Interviewer: What is the target, and where does the binder sit on it?

Designer: It is a DUF2384 domain-containing protein from Gammaproteobacteria, possibly just one domain of it. The binder, an antibody Fv, covers several helical segments and adjoining loops. All structures and binding outcomes here are predictions, with no affinity measurements behind them.

Interviewer: The target sequence is: MFMSENVSMEELNSLLEEFFGGDRELIEQWVTTNIPILGGHQPNQLFNSSEGRSRIIQILGEMKYGETA

The starting antibody is: VH: QVQLLESGGKLVKPGGSLRLSCAASGFTLSRHSMIWIRQAPGKGLEWISYIDQFSGEIIYADSLMGRFTISRDNAKNSLYLQMNSLRTEDTAVYYCARRSPIIDSDGLPLFKILHWGQGTLVTVSS VL: DIVMTQSPLSLPVTPGEPASISCRSSQSLLNSNGYNYLEWYLQKPGQSPQLLIYLASNRYSGVPDRFSGSGSGTDFTLKISRVEAEDAGVYYCMQDLQFPFTFGGGTKVEIK

This is the structural model for those sequences.
Amino acid sequence: MFMSENVSMEELNSLLEEFFGGDRELIEQWVTTNIPILGGHQPNQLFNSSEGRSRIIQILGEMKYGETA
Amino acid sequence: QVQLLESGGKLVKPGGSLRLSCAASGFTLSRHSMIWIRQAPGKGLEWISYIDQFSGEIIYADSLMGRFTISRDNAKNSLYLQMNSLRTEDTAVYYCARRSPIIDSDGLPLFKILHWGQGTLVTVSS
Amino acid sequence: DIVMTQSPLSLPVTPGEPASISCRSSQSLLNSNGYNYLEWYLQKPGQSPQLLIYLASNRYSGVPDRFSGSGSGTDFTLKISRVEAEDAGVYYCMQDLQFPFTFGGGTKVEIK
């Protein structure tokens, strides 16, 4: 089944906590960092839409598995 | 402040067993990938075991031949290495280390071995 | 396993002079994402290792700019532009492209 996935803010927050090991300061630092592959936008600027939240999860997933698979 | 402190290293006879401990402070150990690395006297560094923060997958170096077991105790915020059937070539300083998130110059999050304990010396000798 | 080979094994250096350390891998460390999964660590006498360079060329936070890393694929170099007394120790390259993570044999830098 190839349904587009709608990502809630709760799911995104859970993933951020998991990825950064509960380090709230590092999460705050990251979500306010200008990222070139986001056109210079900060991750927190993508939080208000399901598409934006899905983009953030994609980036985190690529970084999580791409380094040690 | 992230800190790791190994303990339990001592002199043991070949064939013996020993459990090393790594006490973590300043972070929740179970939320991070953790690693044991050893260094034989006068020699280089050898990665020996890993436990993944996401899947809980445990990986050992083949050179251990199933003799060592990594584990965690979340209530004590501690990592352990149970070493059995010890041999003289297991003589080393044993470090525990955390694979830590960092933010690179392009704003991308990465994991690198960043935080190390001071090490604990295990000597296996008759 | 990816074998990591460092040269030289020992490197005596006069303070203020440059130093260069070579690391070669038995397989390319360049991932399809464009990163070379190669780190440099320094172990000062009596201390645990500390990260200097990650992904071949990036200085970790707080590492002086006299340290630089370069290279790609299988050939990597760590340079110290002007060696200081505090730079003494054993330098290790490490690959984290695939398990098992493997280290070079080390290069002992001595200040003369």

How do we refer to residues?

Designer: HC marks the heavy chain and LC the light chain, each numbered sequentially. Residues without a chain label are the target's. The baseline is the best design so far, initially the starting antibody.

Interviewer: What happens with asparagine in place of HC Arg31, arginine in place of HC Gly107, methionine in place of HC Phe111 and serine in place of LC Asn31?

Designer: Predicted affinity falls sharply. In CDR-H1, HC Asn31 cannot keep arginine's salt bridge to Glu17. The other mutations preserve their contacts, and HC Arg107 adds one with Thr33, but its CDR-H3 neighbour HC Leu108 leaves Ile37. The lost charge pair may matter, though it is not tested alone.

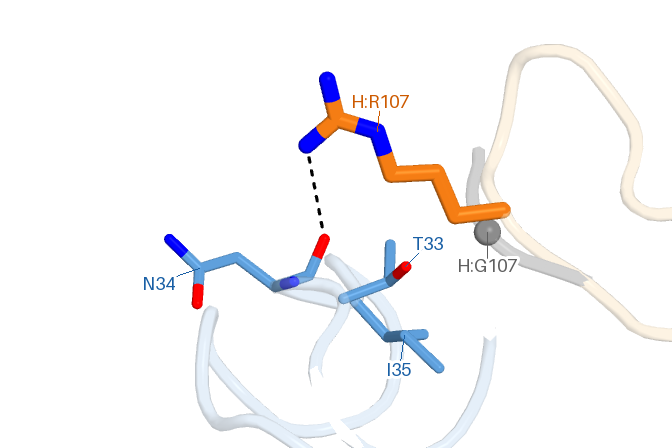
Arginine in place of HC Gly107 near Thr33, Asn34 and Ile35, with the old side chain gray, the new one orange and target residues blue. Only one of the repeated predictions is pictured each time, with dashes for its possible hydrogen bonds; the text goes by what most predictions agree on, which may be fewer bonds.

Interviewer: And glutamate in place of HC Phe54, with histidine in place of HC Lys112?

Designer: The pair is predicted to be damaging. In CDR-H2, the phenylalanine rests against Glu18, Phe19 and Lys64. Glutamate forms a salt bridge with Lys64, but abandons Phe19 and brings negative charge near Glu18, probably a poor exchange. HC Lys112 only grazes Glu67, and histidine has no lasting contact.

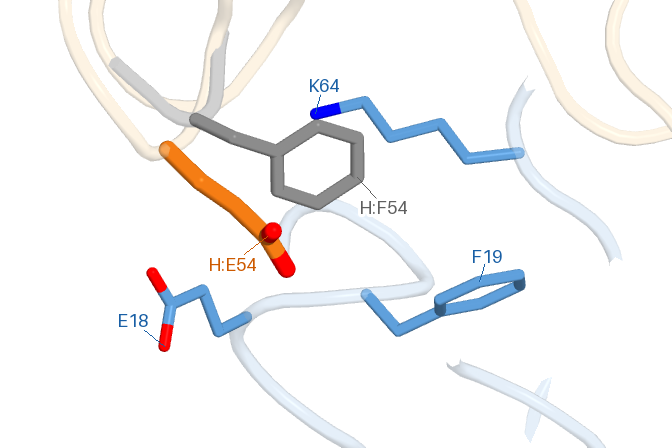
Glutamate in place of HC Phe54, with Glu18, Phe19 and Lys64.

Interviewer: What about leucine in place of HC Ile103 and tyrosine in place of HC Phe111?

Designer: Predicted affinity drops steeply. Both sit in CDR-H3. Leucine keeps isoleucine's contacts with Leu26, Gln29 and Trp30. Tyrosine swaps packing on Phe19 for a hydrogen bond to its backbone and leans on Met63 and Lys64, while HC Gln53 and HC Pro109 also lose their hold on Phe19. The added hydroxyl may disturb this hydrophobic patch.

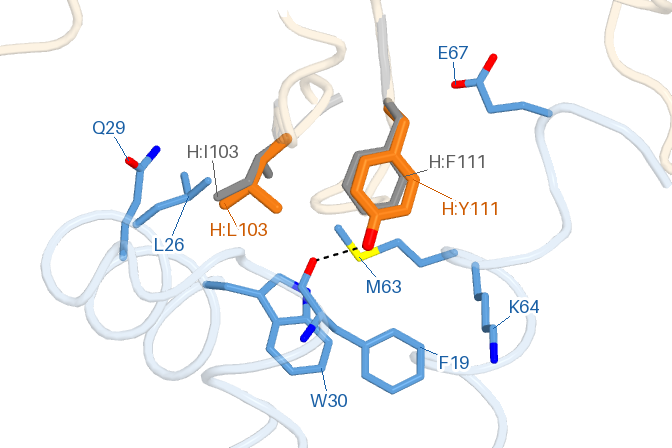
Leucine in place of HC Ile103 and tyrosine in place of HC Phe111, with Phe19, Leu26, Trp30 and Met63.

Interviewer: Take tyrosine in place of HC Pro101, leucine in place of HC Asp106, asparagine in place of LC Leu97 and proline in place of LC Phe99.

Designer: That mutant is predicted to be very damaging. In CDR-H3, tyrosine keeps proline's partners, Phe20 and Leu26, and HC Leu106 has no steady contact. The CDR-L3 mutations gain a backbone hydrogen bond with Glu67 and packing on Tyr65, while HC His32 loses its bond to Gly21. These contacts hardly explain so large a fall.

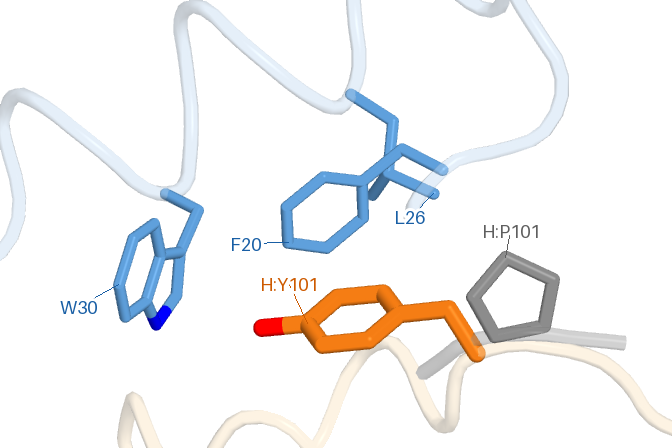
Tyrosine in place of HC Pro101, with Phe20, Leu26 and Trp30.

Interviewer: How about tyrosine in place of HC Arg99, with leucine in place of HC Ile103?

Designer: Predicted affinity falls a long way, and the complex cannot be placed reliably. Tyrosine cannot make the salt bridge that this CDR-H3 arginine forms with Glu67. Both mutants carrying HC Leu103 fare badly, so isoleucine's shape may matter, but neither isolates it.

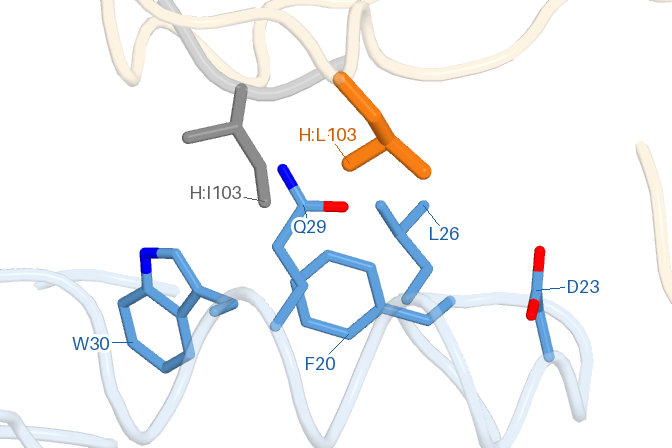
Leucine in place of HC Ile103, laid onto the baseline's pose, with Leu26, Gln29 and Trp30.

Interviewer: And isoleucine in place of HC Pro101, with phenylalanine in place of LC Tyr37?

Designer: These are predicted to be tolerated, with no clear gain, so the baseline stays. Isoleucine keeps Phe20 and Leu26 and also reaches Phe19, as suits an aliphatic side chain on a greasy surface. In CDR-L1, the ring at LC 37 loses its hydroxyl and moves from Glu67 to Gly66.

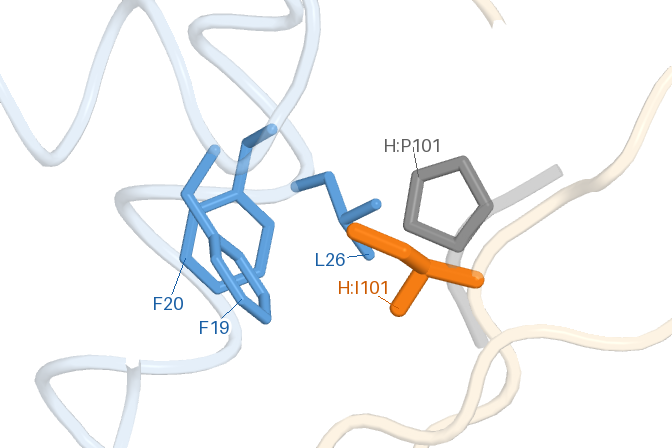
Isoleucine in place of HC Pro101, with Phe19, Phe20 and Leu26.

Interviewer: What of alanine in place of HC Pro101 and phenylalanine in place of HC Leu108?

Designer: They are predicted to be severely damaging. Alanine touches Phe20 but no longer Leu26. Phenylalanine keeps leucine's partners, Ile37 and Met63, yet the adjacent HC Pro109 comes off Trp30. Shrinking one side chain and enlarging another may spoil the fit of CDR-H3.

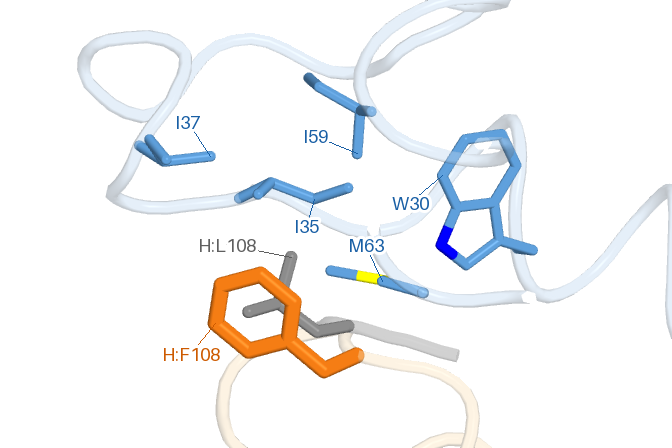
Phenylalanine in place of HC Leu108, with Trp30, Ile37 and Met63.

Interviewer: Consider arginine in place of LC Asp96 and lysine in place of LC Leu97.

Designer: Predicted affinity falls. Both CDR-L3 residues start with little or no contact. Arginine now hydrogen-bonds to the Met63 backbone, while lysine only brushes the target. Lys64 gains hydrogen bonds from the heavy chain but loses HC Phe54, and HC Leu108 leaves Ile37. The new polar contacts apparently do not repay the lost packing.

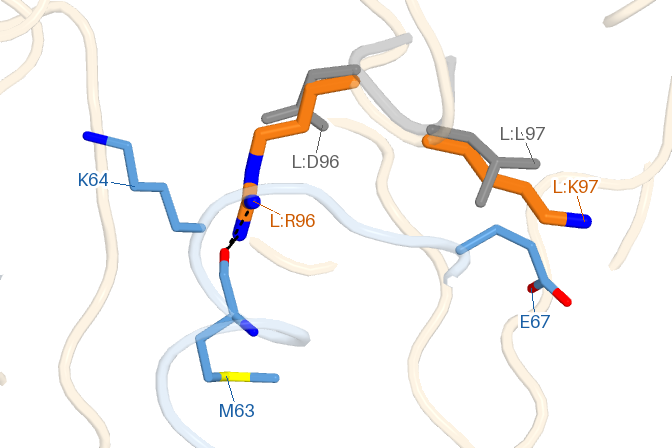
Arginine in place of LC Asp96 and lysine in place of LC Leu97 near Met63, Lys64 and Glu67, with the baseline laid onto the mutant's pose.

Interviewer: What follows from asparagine in place of HC Asp106 and proline in place of HC Leu110?

Designer: A large fall in predicted affinity. Asparagine skims Ile35 and Pro36, as aspartate does. Proline lies closer against Met63 than leucine, but the binder shifts and HC Pro109 loses Phe19. Consecutive prolines may force CDR-H3 into a less suitable shape.

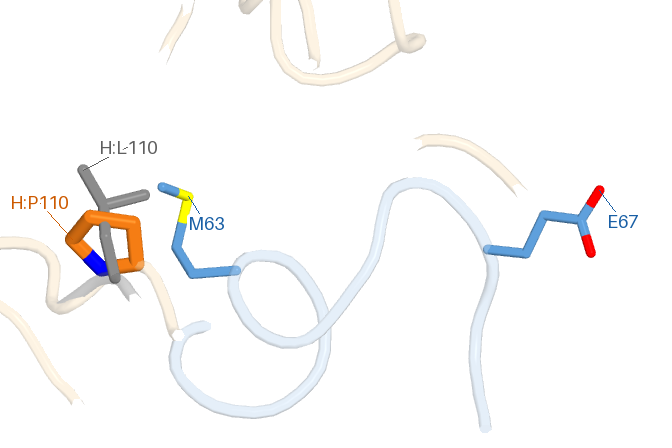
Proline in place of HC Leu110, with Met63 and Glu67.

Interviewer: And glutamate in place of HC Leu108, with threonine in place of LC Tyr37?

Designer: This is predicted to be highly damaging. Glutamate keeps Met63 but loses Ile37, putting a charge beside hydrophobic residues. Threonine loses the ring's contact with Glu67, presumably because it is too short. Either could be responsible.

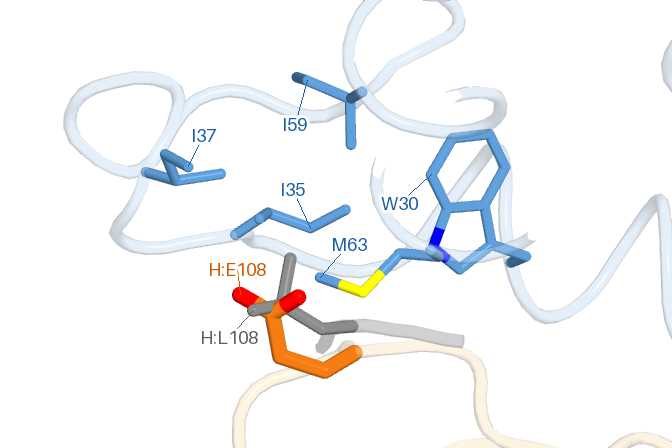
Glutamate in place of HC Leu108, with Trp30, Ile37 and Met63.

Interviewer: Take leucine in place of HC Phe54, aspartate in place of HC Ile103, serine in place of HC Asp106 and glutamate in place of HC Pro109.

Designer: Predicted affinity plunges, and no dependable arrangement emerges. In the baseline, HC Pro109 nestles among Phe19, Phe20, Trp30 and Met63, and HC Ile103 covers Leu26 and Trp30. Burying carboxylates there would strip them of water without offering a countercharge, a likely cause, although the other mutations may contribute.

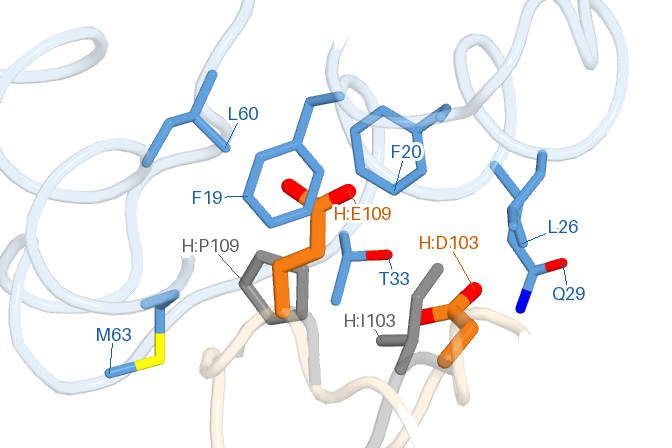
Glutamate in place of HC Pro109 and aspartate in place of HC Ile103, laid onto the baseline's pose, with Phe19, Phe20, Leu26 and Met63.

Interviewer: How about leucine in place of HC His32, arginine in place of LC Asn31, phenylalanine in place of LC Tyr37 and serine in place of LC Phe99?

Designer: Predicted affinity rises, and this mutant becomes the baseline. In CDR-L1, asparagine bonds only to the Gly66 backbone, whereas the longer arginine also bonds to that of Tyr65 and lies along Glu62 and Glu67. LC Phe37 settles on Tyr65 and Gly66, and HC Pro109 additionally reaches Ile59 and Leu60. HC Leu32 still touches Gly21, without histidine's hydrogen bond, and LC Ser99 gives up a faint contact with Thr68. Arginine plausibly suits this acidic stretch, but the gain belongs to the whole set.

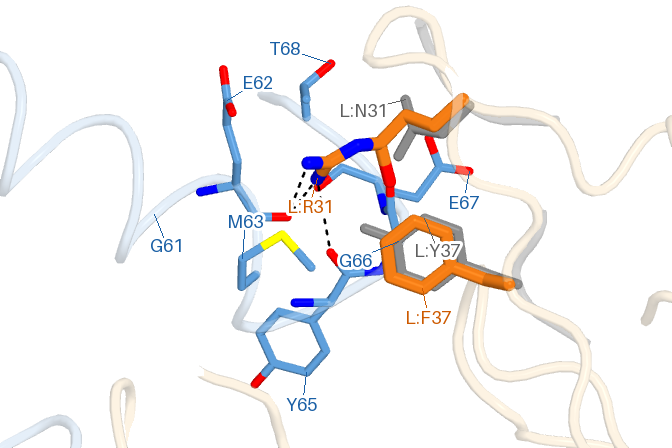
Arginine in place of LC Asn31 and phenylalanine in place of LC Tyr37 near Glu62, Tyr65, Gly66 and Glu67, with the previous baseline laid onto the mutant's pose.

Interviewer: What about aspartate in place of HC Pro109 and tyrosine in place of LC Phe37?

Designer: They are predicted to be very damaging, leaving the binding mode unresolved. Tyrosine merely restores the starting residue, so suspicion falls on aspartate, which again puts a charge where proline meets the hydrophobic cluster around Phe19 and Trp30.

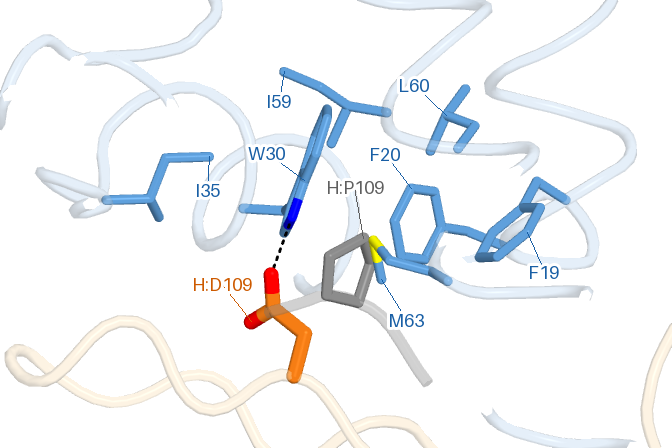
Aspartate in place of HC Pro109, with Phe19, Phe20, Trp30 and Met63.

Interviewer: And phenylalanine in place of HC Asp52, with aspartate in place of HC Gly107?

Designer: Predicted affinity falls heavily, with no trustworthy placement. In CDR-H2, HC Asp52 hydrogen-bonds to Tyr65, which phenylalanine's side chain cannot do. HC Gly107 bonds through its backbone to Trp30. Both mutants replacing that glycine fare badly, perhaps because the loop needs its flexibility, though both carry other mutations.

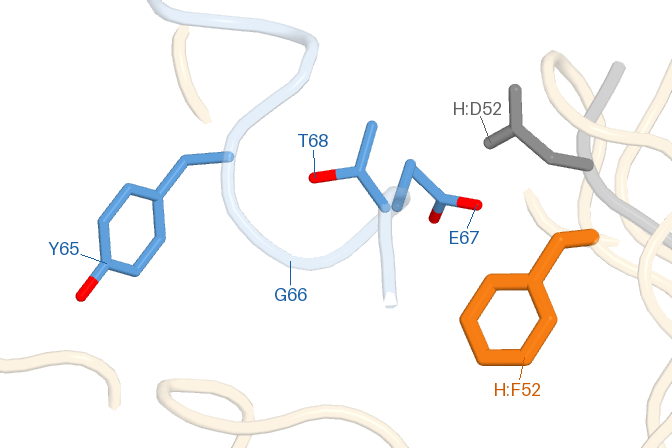
Phenylalanine in place of HC Asp52, with Tyr65, Gly66 and Glu67.

Interviewer: Consider phenylalanine in place of HC Leu32, proline in place of HC Phe111, tryptophan in place of LC Ser32 and leucine in place of LC Tyr35.

Designer: The set is predicted to be severely damaging, and its position on the target is uncertain. It removes the rings that meet Phe19 and Lys64 from HC 111 and Met63 from LC 35, while adding bulk to CDR-H1 and CDR-L1. Proline may also distort CDR-H3, but the causes cannot be separated.

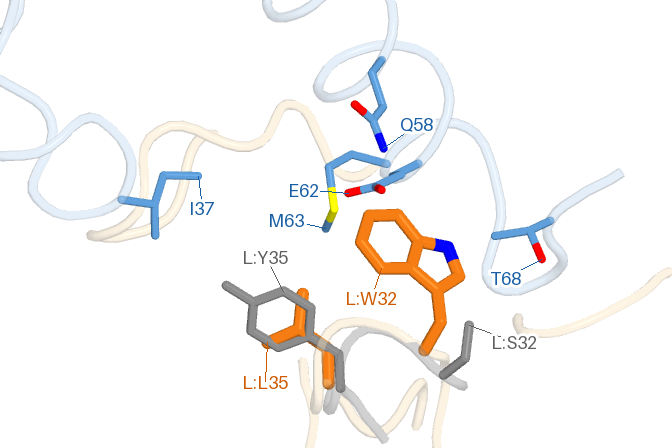
Tryptophan in place of LC Ser32 and leucine in place of LC Tyr35, laid onto the baseline's pose, with Glu62, Met63 and Thr68.

Interviewer: What happens with phenylalanine in place of HC Leu110 and tyrosine in place of LC Leu97?

Designer: Predicted affinity holds about level, and the baseline stays. Phenylalanine keeps leucine's contact with Met63. Tyrosine loses the backbone bonds and packing that LC Leu97 has with Gly66 and Glu67 in this baseline. The binder shifts and HC Arg99 regains its salt bridge to Glu67, which may compensate.

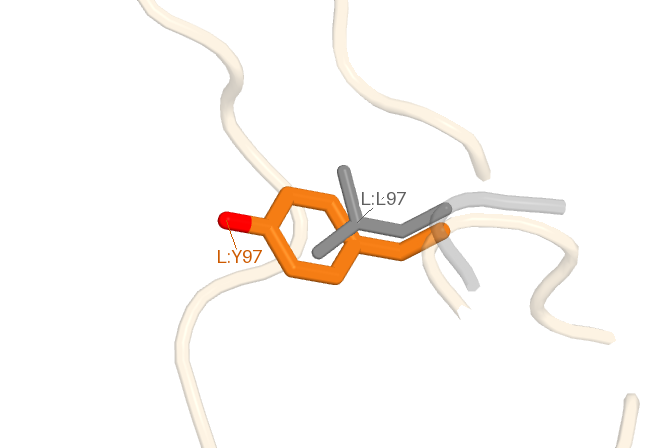
Tyrosine in place of LC Leu97, with the baseline laid onto the mutant's pose and no target residue near enough to draw.

Interviewer: And serine in place of HC Leu32, with isoleucine in place of HC Pro109?

Designer: The pair is predicted to be tolerated, but is not carried forward. Serine scarcely reaches Gly21. Isoleucine keeps Phe19, Phe20, Trp30 and Met63, though not Ile59 or Leu60. As the binder shifts, the Glu17 salt bridge goes and new hydrogen bonds reach the Phe20 and Gly21 backbone. HC 109 therefore seems to need hydrophobicity more than proline itself.

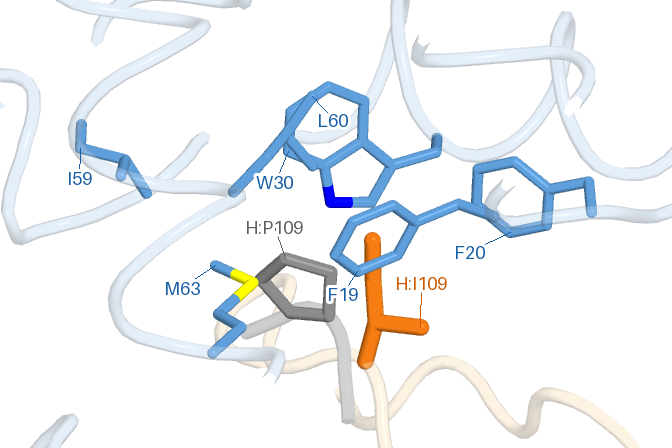
Isoleucine in place of HC Pro109, with Phe19, Phe20, Trp30 and Met63.

Interviewer: What about tyrosine in place of HC Arg99 and isoleucine in place of HC Phe111?

Designer: This is predicted to be advantageous and becomes the baseline. Tyrosine drops arginine's bond to the Lys64 backbone but stays against Tyr65. Isoleucine keeps Phe19 and trades Lys64 for Tyr65, which also gains a hydrogen bond from HC Ser33 and packing from LC Asp96. Enclosing that ring may explain the gain. HC Tyr99 fares badly earlier, with a different partner mutation and a baseline where arginine pairs with Glu67, so its value seems to depend on context.

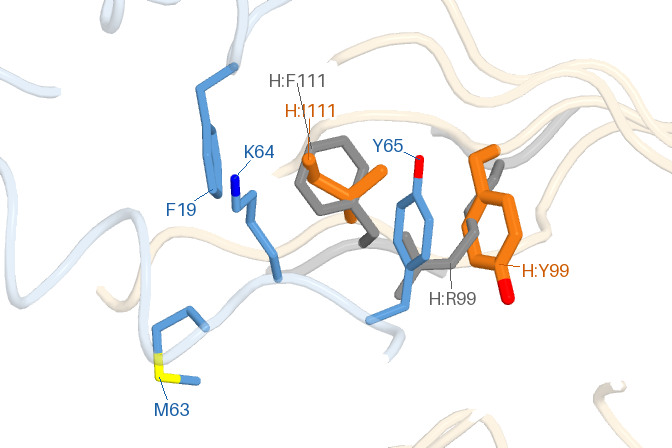
Isoleucine in place of HC Phe111 and tyrosine in place of HC Arg99, with Phe19, Lys64 and Tyr65.

Interviewer: Which design is best overall?

Designer: That last mutant, which has a confidently modelled interface and higher predicted affinity than the start. It carries HC Leu32, Tyr99 and Ile111, and LC Arg31, Phe37 and Ser99.

Its sequence is: VH: QVQLLESGGKLVKPGGSLRLSCAASGFTLSRLSMIWIRQAPGKGLEWISYIDQFSGEIIYADSLMGRFTISRDNAKNSLYLQMNSLRTEDTAVYYCARYSPIIDSDGLPLIKILHWGQGTLVTVSS VL: DIVMTQSPLSLPVTPGEPASISCRSSQSLLRSNGYNFLEWYLQKPGQSPQLLIYLASNRYSGVPDRFSGSGSGTDFTLKISRVEAEDAGVYYCMQDLQSPFTFGGGTKVEIK

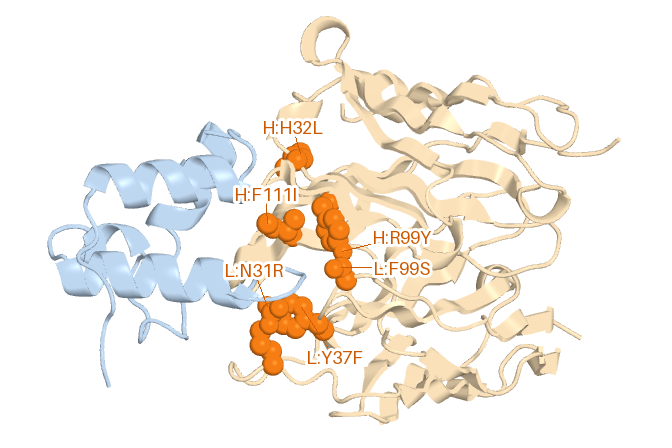
The whole final complex, with the target pale blue, the binder pale orange and side chains that differ from the start as orange spheres.

Interviewer: So what does this target want from a binder?

Designer: The predictions favor a nonpolar CDR-H3 over Phe19, Phe20, Leu26, Trp30 and Met63: proline or isoleucine at HC 101 and 109, isoleucine at HC 103, and glycine at HC 107. They favor surrounding Tyr65 with HC Phe54, HC Tyr99, HC Ile111 and LC Phe37, while HC Ser33 and HC Asp52 supply hydrogen bonds. At the edges, arginine suits HC 31, opposite Glu17, and LC 31, along the backbone from Glu62 to Gly66.

They disfavor acidic side chains at HC 54, 103, 108 and 109, extra prolines at HC 110 or 111, and trading hydrophobic packing for polar contacts. Since every mutant combines mutations, these single-position preferences remain inferences.